# Reshaping a minibinder against a Pseudomonas SOS repressor

The target is the Pseudomonas SOS response transcriptional repressor, a RecA-mediated autopeptidase.

Target sequence: MERHERIARAIKLSGKKKGEIASLCGVANSAVTQWVTGESKSLRPENLYALAKATGFRAEWLAIGEGDEQEASESNVAMAAQPTKSFRYPVVSWVAAGSWAEAVEPYPAGTSDTYEYSEYDSKGPAFWLKVKGDSMTAPAGQSITEGTLILVDTEAEVLPGKLVVAKLPDSNEATFKKLVSDGGQWFLKPLNPGYPIQPFNENCRIVGVVVQALQKFY

Starting binder: MSEKEKEVKELKRRIKNLRKMKRERAKKFLSEEEFKEYEKASEKIQKFVDENEEGDIKELRQYHSVFLLPPVPRVLLRAMKKLVEEKQ

Modelled complex:
């Protein structure tokens, strides 16, 4: 089944008119027509995400046909306090995250025994890491303490100011830092001022952007 | 040659070399459609580098830093497209 056929099916089964889909996605009616007919050979990630939300179909299924068409039936949640839409991501080791930086393939779904949920809808492969040590613990301002779960989106836009997970050459483990810029040059900065700032150079690999931190006290 | 002129020349060389290396990985693993977009953005940035006759070193450092990003799954492509949008 081609992508445009999956999109057409999703819109049909949503029961929404083309104009309503266009409005929900923030695009012209002609853009929706192009998606359905296959005239558009690619979809921008933001449009794919918006279409998934508008139709209730999974973005990964719409994009590449993988997994179930829909989340486990939305219709089944109407009678209780309805849970918000949640996504499941594996909790992985810092070694696995470091290996991911060198890998060709996305992190395979279902390869971990431990998962954690988030309302964050990642457009690409994502996973949780449990913070080790105190290099991102700060006395003031933004601070992420040991034991915090951080959600890493490997497809999120990498910009100075973001918190990132990166692989450095002298360890098989990934590391957690803030990406900063000075004079166009990028650096990896620990939030703990007791640790050294490091230049971002050819020996570093970005694993992804940290988009959420989660602490459990239970 | 001044220290600034040396740095500009070296940054241009490094950007060109990184662009070559990243292209081979991008070609191998991106879809054909994504690779077309990758090549368009990469070519536009190379044009910006070539047209940087005044040696705006901040701009060149930014391009160099961006080309350190992985070409897969799509991180380098997204960063290049953003730089092209901002320039134009």
């Amino acid at each position: 089944m081609e992508r445009h056929e999956r999109i057409a099916r999703a819109i049909k089964l949503s029961g929404k008119k083309k104009g309503e889909i266009a409005s929900l996605c923030g695009v012209a009616n002609s853009a929706v027509t192009q998606w359905v007919t296959g005239e558009s050979k690619s979809l921008r990630p933001e449009n794919l995400y918006a279409l998934a939300k508008a139709t209730g179909f999974r973005a990964e299924w719409l994009a590449i046909g993988e997994g179930d068409e829909q989340e486990a039936s939305e219709s089944n949640v109407a009678m209780a306090a309805q849970p918000t839409k949640s996504f499941r991501y594996p909790v992985v080791s810092w070694v696995a995250a470091g290996s991911w930086a060198e890998a060709v393939e996305p992190y395979p779904a279902g390869t971990s025994d431990t998962y954690e949920y988030s309302e964050y809808d990642s457009k690409g492969p994502a996973f949780w890491l449990k913070v080790k040590g105190d290099s991102m613990t700060a006395p003031a301002g933004q601070s992420i303490t040991e034991g915090t779960l951080i959600l890493v989106d490997t497809e999120a836009e990498v910009l100075p100011g973001k918190l990132v997970v990166a692989k450095l050459p002298d360890s098989n483990e990934a590391t957690f830092k803030k990406l900063v810029s000075d004079g166009g040059q990028w650096f990896l900065k620990p939030l703990n001022p007791g640790y050294p700032i490091q230049p971002f150079n050819e020996n570093c690999r970005i694993v992804g952007v940290v988009v959420q931190a989660l602490q459990k006290f239970y | 040659m001044s220290e600034k002129e040396k740095e500009v020349k070296e940054l241009k060389r490094r950007i060109k070399n990184l662009r070559k290396m990243k292209r081979e990985r991008a070609k191998k693993f991106l879809s054909e459609e994504e690779f077309k977009e990758y090549e368009k953005a990469s070519e536009k940035i190379q044009k910006f580098v070539d047209e940087n006759e005044e040696g705006d070193i901040k701009e060149l450092r930014q391009y160099h830093s961006v080309f350190l990003l992985p070409p897969v799954p799509r991180v380098l492509l997204r960063a290049m497209k953003k730089l092209v949008e901002e320039k134009q």

The 88-residue binder sits on the target mainly through its third and fourth helices. In helix 3, Leu68 and Leu69 cover a largely nonpolar target patch that includes Val158, Trp186 and Phe200. In helix 4, Arg74, Arg78 and Lys82 pair with the target's Glu155 and Glu157. Phe29, in helix 1, reaches the target's Val104.

None of these binders was made or assayed, so every structure and binding effect is a computed prediction. Each variant is compared with the template, the best design up to that point.

## 1. L68R

The binder's Leu68, in helix 3, rests against the target's Phe200, Asn201 and Glu202. What does arginine do here?

Result: The variant ranks worse and yields no reliable pose. Arginine could in principle pair with Glu202, but its charged tip is probably a poor neighbor for Phe200.

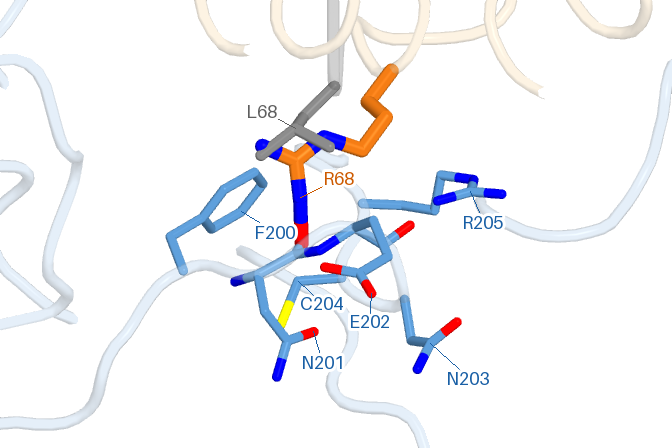
L68R beside target residues Phe200 to Arg205, with the old side chain in gray, the new one in orange and the target's residues in blue. Throughout, dashed lines are the polar contacts of just the one model drawn; the description keeps to bonds found in a majority of the models.

## 2. R74K

Arg74, in binder helix 4, forms a salt bridge with the target's Glu155. Can lysine stand in?

Result: It underperforms in silico, and the binder's placement becomes uncertain. The charge is unchanged, so arginine's reach or its broad hydrogen-bonding head may be what matters.

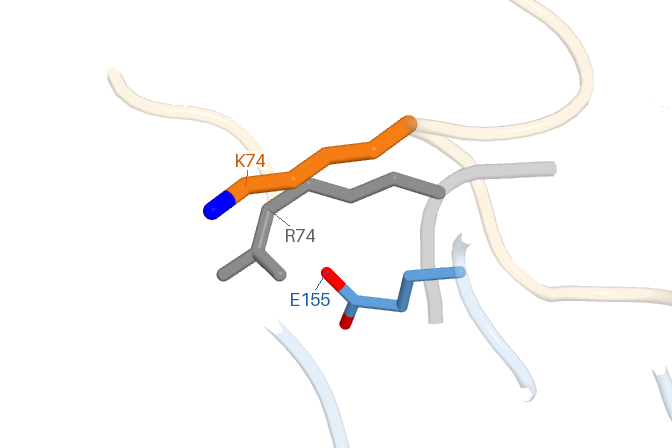
R74K with the target's Glu155.

## 3. P70Q

Pro70, in the binder loop between helices 3 and 4, only grazes the target's Ile206. What happens with glutamine?

Result: Predicted binding is much stronger, and this variant becomes the template. Gln70 lies against the target's Val158 and hydrogen-bonds to its backbone. The pose shifts, bringing the binder's Leu68 onto Trp186 and Leu69 onto Leu179, while some other contacts lapse. Both the new bond and a loop freed from one proline's constraint may contribute.

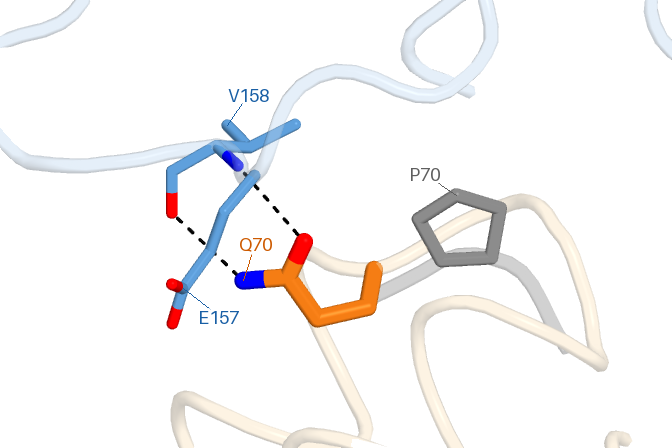
P70Q with the target's Glu157 and Val158, the old binder laid onto the new pose.

## 4. V72N

In the same binder loop, Val72 now touches the target's Glu155. How does asparagine compare?

Result: It outperforms the template in silico and is carried forward. Asn72 hydrogen-bonds to the backbone of the target's Thr154, and a small amide plausibly suits this polar spot better than valine. Binder helix 1 also gains contacts: Arg14 pairs with Glu202, and Arg25 bonds to the Ala103 backbone.

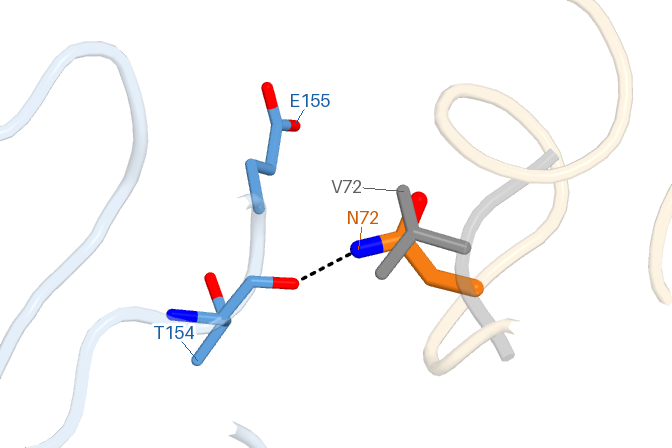
V72N with the target's Thr154 and Glu155.

## 5. R14A

What if the binder's Arg14, salt-bridged to the target's Glu202, is cut back to alanine?

Result: The variant scores far below the template. Ala14 makes no lasting contact, and the binder's Leu18 and Arg25 come away from Glu202 and Glu102, respectively. The arginine seems to help hold helix 1 in this pose.

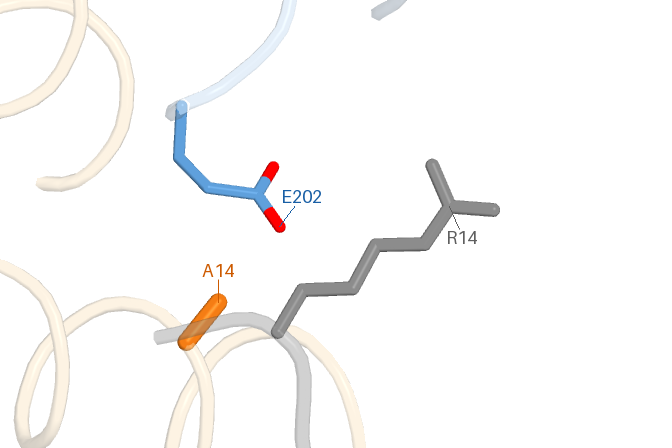
R14A with the target's Glu202.

## 6. L69Q

Leu69, in binder helix 3, nestles among the target's Val158, Leu179, Trp186 and Phe200. How does glutamine fare there?

Result: The swap is predicted to diminish binding sharply, and no dependable pose emerges. Burying a polar amide among these nonpolar side chains is probably costly.

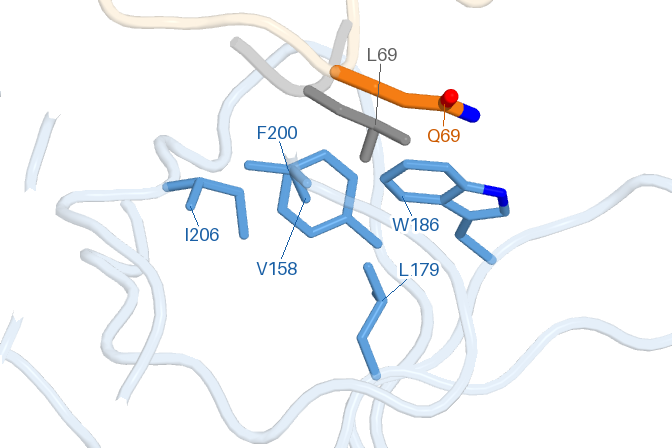
L69Q among the target's Val158, Leu179, Trp186, Phe200 and Ile206.

## 7. L68Y

The binder's Leu68 currently meets the target's Trp186, Phe200 and Glu202. What does tyrosine bring?

Result: This variant ranks far worse. Tyr68 keeps those neighbors and adds hydrogen bonds to the backbone of Asn201 and Glu202, but the binder's Leu18 loses Glu202 and Arg25 loses its bond to Ala101. The larger ring may unsettle helix 1, outweighing the local gains.

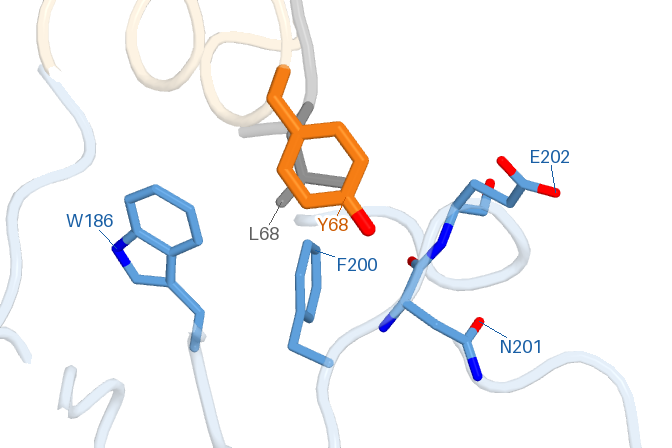
L68Y with the target's Trp186, Phe200, Asn201 and Glu202.

## 8. L69A

And if the binder's Leu69, surrounded by the target's Val158, Leu179, Trp186 and Phe200, shrinks to alanine?

Result: Predicted binding is much weaker. Ala69 reaches only Val158 and Trp186, and the binder's Arg14 salt bridge disappears. A methyl group likely leaves too much of the hydrophobic pocket empty.

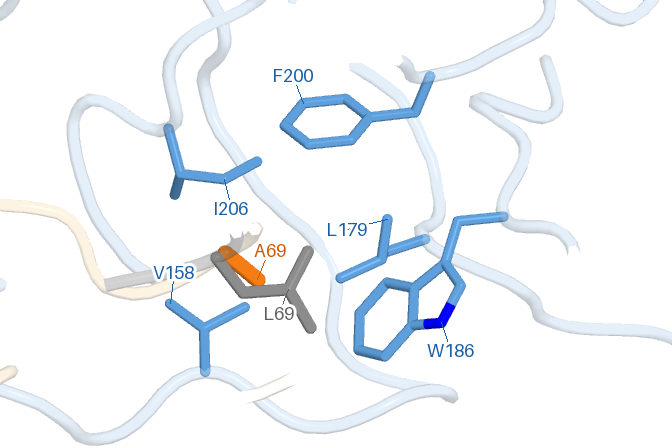
L69A among the target's Val158, Leu179, Trp186, Phe200 and Ile206.

## 9. L68S

What does serine do in place of the binder's Leu68, against the target's Trp186, Phe200 and Glu202?

Result: It underperforms badly in silico. Ser68 hardly reaches the aromatic rings, and the binder's Arg14 again parts from Glu202. Together with arginine and tyrosine, this suggests that the site prefers a medium-sized nonpolar side chain.

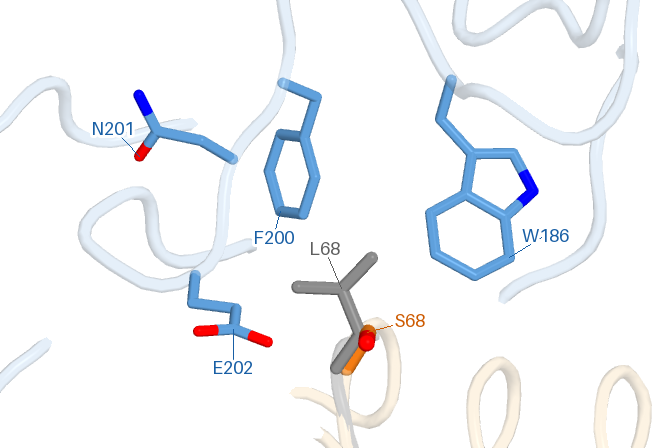
L68S with the target's Trp186, Phe200, Asn201 and Glu202.

## 10. F29I

Phe29, in binder helix 1, lies along the target's Val104, Glu105 and Pro106. How does isoleucine compare?

Result: The variant scores below the template. Ile29 finds no consistent partner, and the binder's Arg14 and Arg25 both lose contacts. A shorter, branched side chain probably cannot cover this target loop as the flat ring does.

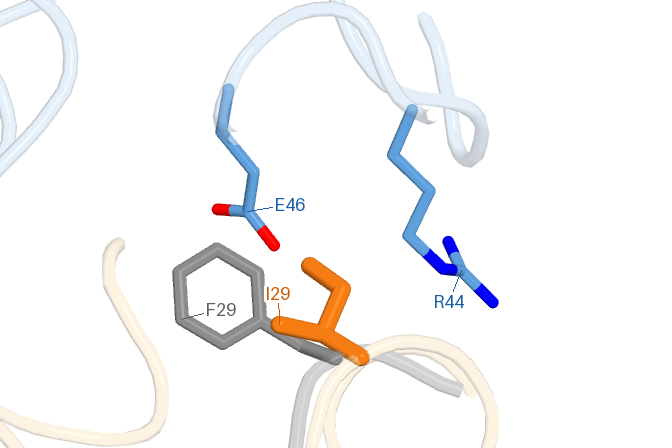
F29I with the target's Arg44 and Glu46, the old binder laid onto the new pose.

## 11. R14Y

What happens when tyrosine replaces the binder's Arg14, the partner of the target's Glu202?

Result: Predicted binding is far weaker. Tyr14 touches Glu202 but cannot form a salt bridge, and the binder's Phe29 slips off Val104. Since alanine also fared poorly, charge appears to matter more than bulk in this template.

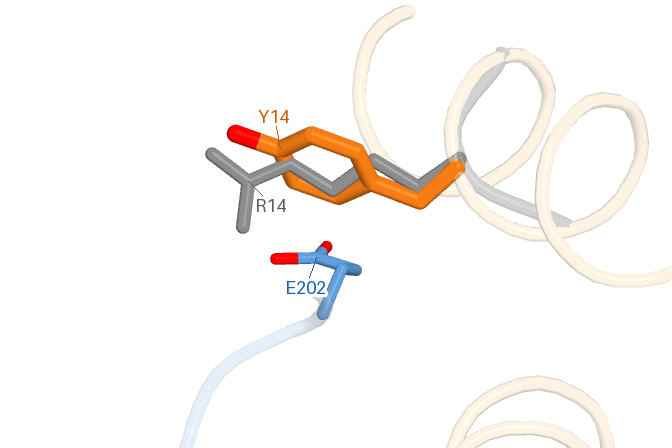
R14Y with the target's Glu202, the old binder laid onto the new pose.

## 12. R61Q

Arg61, in binder helix 3, leans on the target's Gly184. What does glutamine change?

Result: The variant ranks about level with the template, which is kept. Gln61 makes the same contact. The arginine had no salt bridge to the target, so its charge probably contributes little.

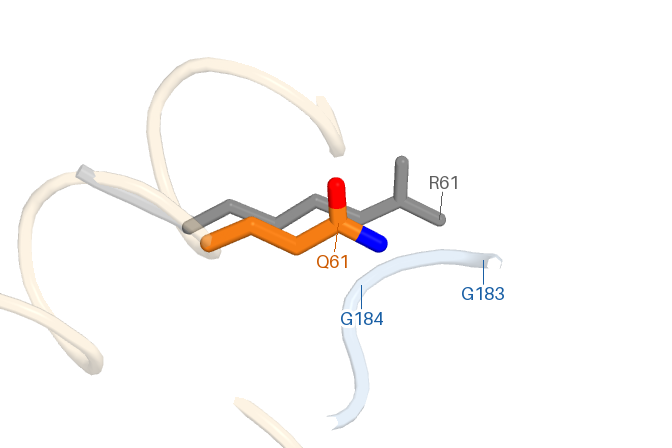
R61Q with the target's Gly183 and Gly184.

## 13. P71N

Pro71, in the binder loop, touches the target's Thr154, Val158 and Ile206. What follows from swapping in asparagine?

Result: The swap is predicted to boost binding and joins the template. Asn71 hydrogen-bonds to the backbone of the target's Ala101 and Ile206 and lies against Arg205 and Ile206. Its amide likely satisfies backbone groups that proline's ring cannot. The binder's Lys82 regains its salt bridge with Glu157, while Arg14 gives up its own, so that pairing is evidently not essential in every design.

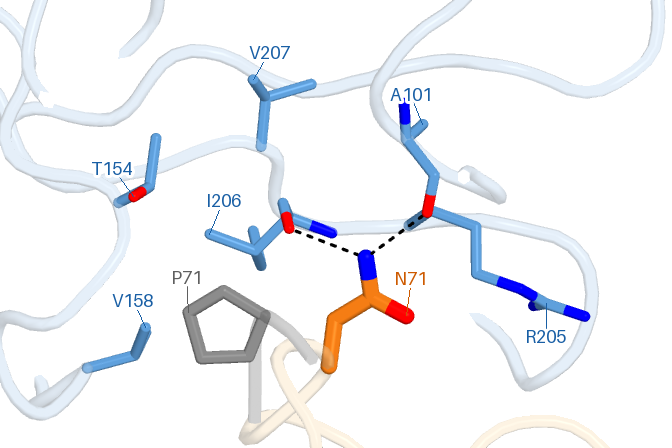
P71N with the target's Ala101, Thr154, Val158, Arg205, Ile206 and Val207.

## 14. V75I

Val75, in binder helix 4, sits against the target's Glu155 and Glu157. What does the slightly larger isoleucine do?

Result: It ranks worse. Ile75 has the same neighbors, but the binder's Lys82 loses Glu157 and Arg25 loses Glu102. The added bulk may nudge the helix, though the local contacts offer no clear explanation.

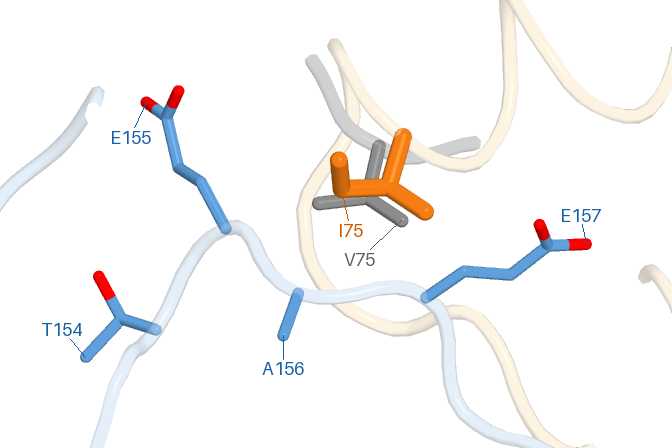
V75I with the target's Thr154, Glu155, Ala156 and Glu157.

## 15. L69I

The binder's Leu69 still contacts the target's Val158, Leu179, Trp186 and Phe200. How does its isomer fare?

Result: Predicted binding is essentially unchanged, and leucine stays. Ile69 touches only Val158 and Trp186, while the binder's Ser65 gains a hydrogen bond to Trp186. Alanine had the same partners and did far worse, so hydrophobic volume probably counts for more than the exact contacts.

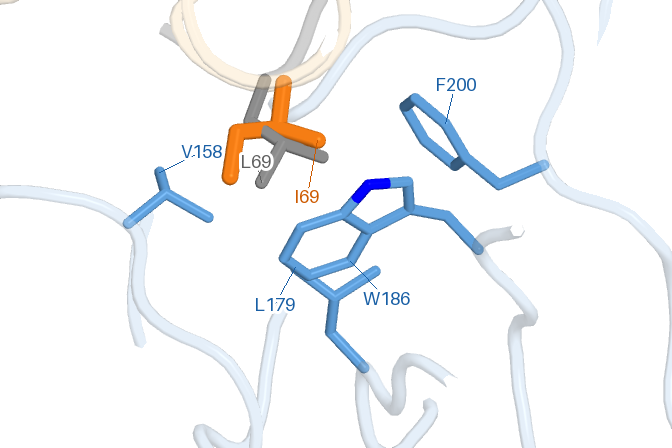
L69I among the target's Val158, Leu179, Trp186 and Phe200.

## 16. Q70E

The binder's Gln70 lies against the target's Val158 and bonds to its backbone. What does glutamate, similar in shape, do?

Result: The variant scores far below the template. Glu70 retains both interactions, but the binder's Lys82 separates from Glu157 and Arg25 from Glu102. A negative charge so near the target's acidic loop is the likely problem.

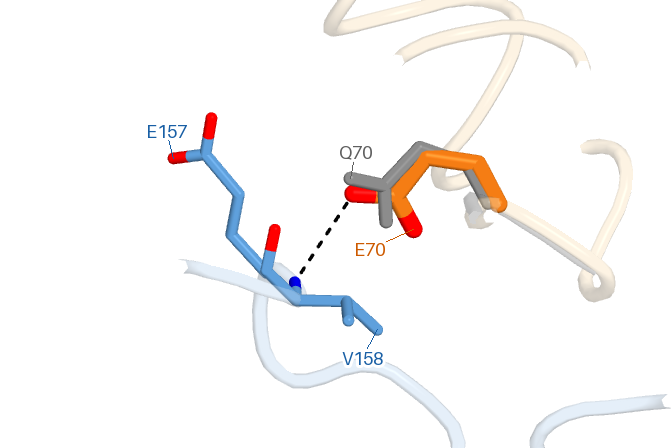
Q70E with the target's Glu157 and Val158.

## What does this target want from a binder?

The best design is variant 13, which carries P70Q, P71N and V72N. It ranks far better than the start, and its interface is modelled with confidence.

Final binder: MSEKEKEVKELKRRIKNLRKMKRERAKKFLSEEEFKEYEKASEKIQKFVDENEEGDIKELRQYHSVFLLQNNPRVLLRAMKKLVEEKQ

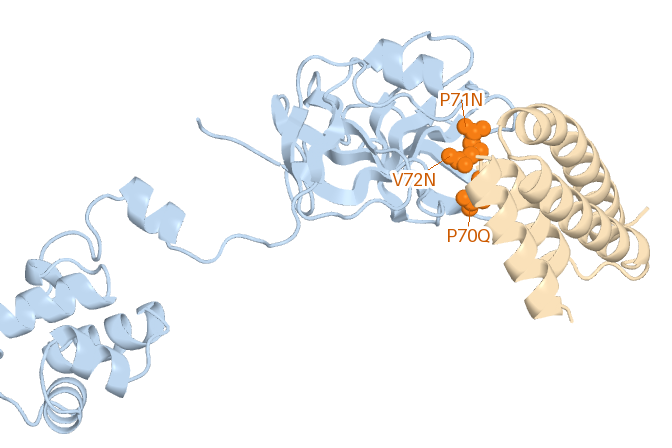
The whole final complex, with the target in pale blue, the binder in pale orange and the side chains that differ from the start as orange spheres.

The predictions favor a hydrophobic anchor over the target's Val158, Leu179, Trp186 and Phe200, supplied by leucine at binder position 68 and leucine or isoleucine at 69. Next to it, they favor neutral amides in the binder loop, Gln70, Asn71 and Asn72, each hydrogen-bonded to target backbone.

The target's Glu155 and Glu157 are met by the binder's Arg74, Arg78 and Lys82. Of these, only position 74 was varied, and arginine ranks above lysine. In binder helix 1, Phe29 covers Val104, and Arg25, also never varied, bonds to the backbone of Ala101 and Ala103. Arg14 is favored over alanine or tyrosine, although its salt bridge is absent from the final model, while position 61 tolerates glutamine.

The predictions argue against small, polar or charged residues in the anchor, tyrosine at 68, an acid at 70, and isoleucine at 29 or 75.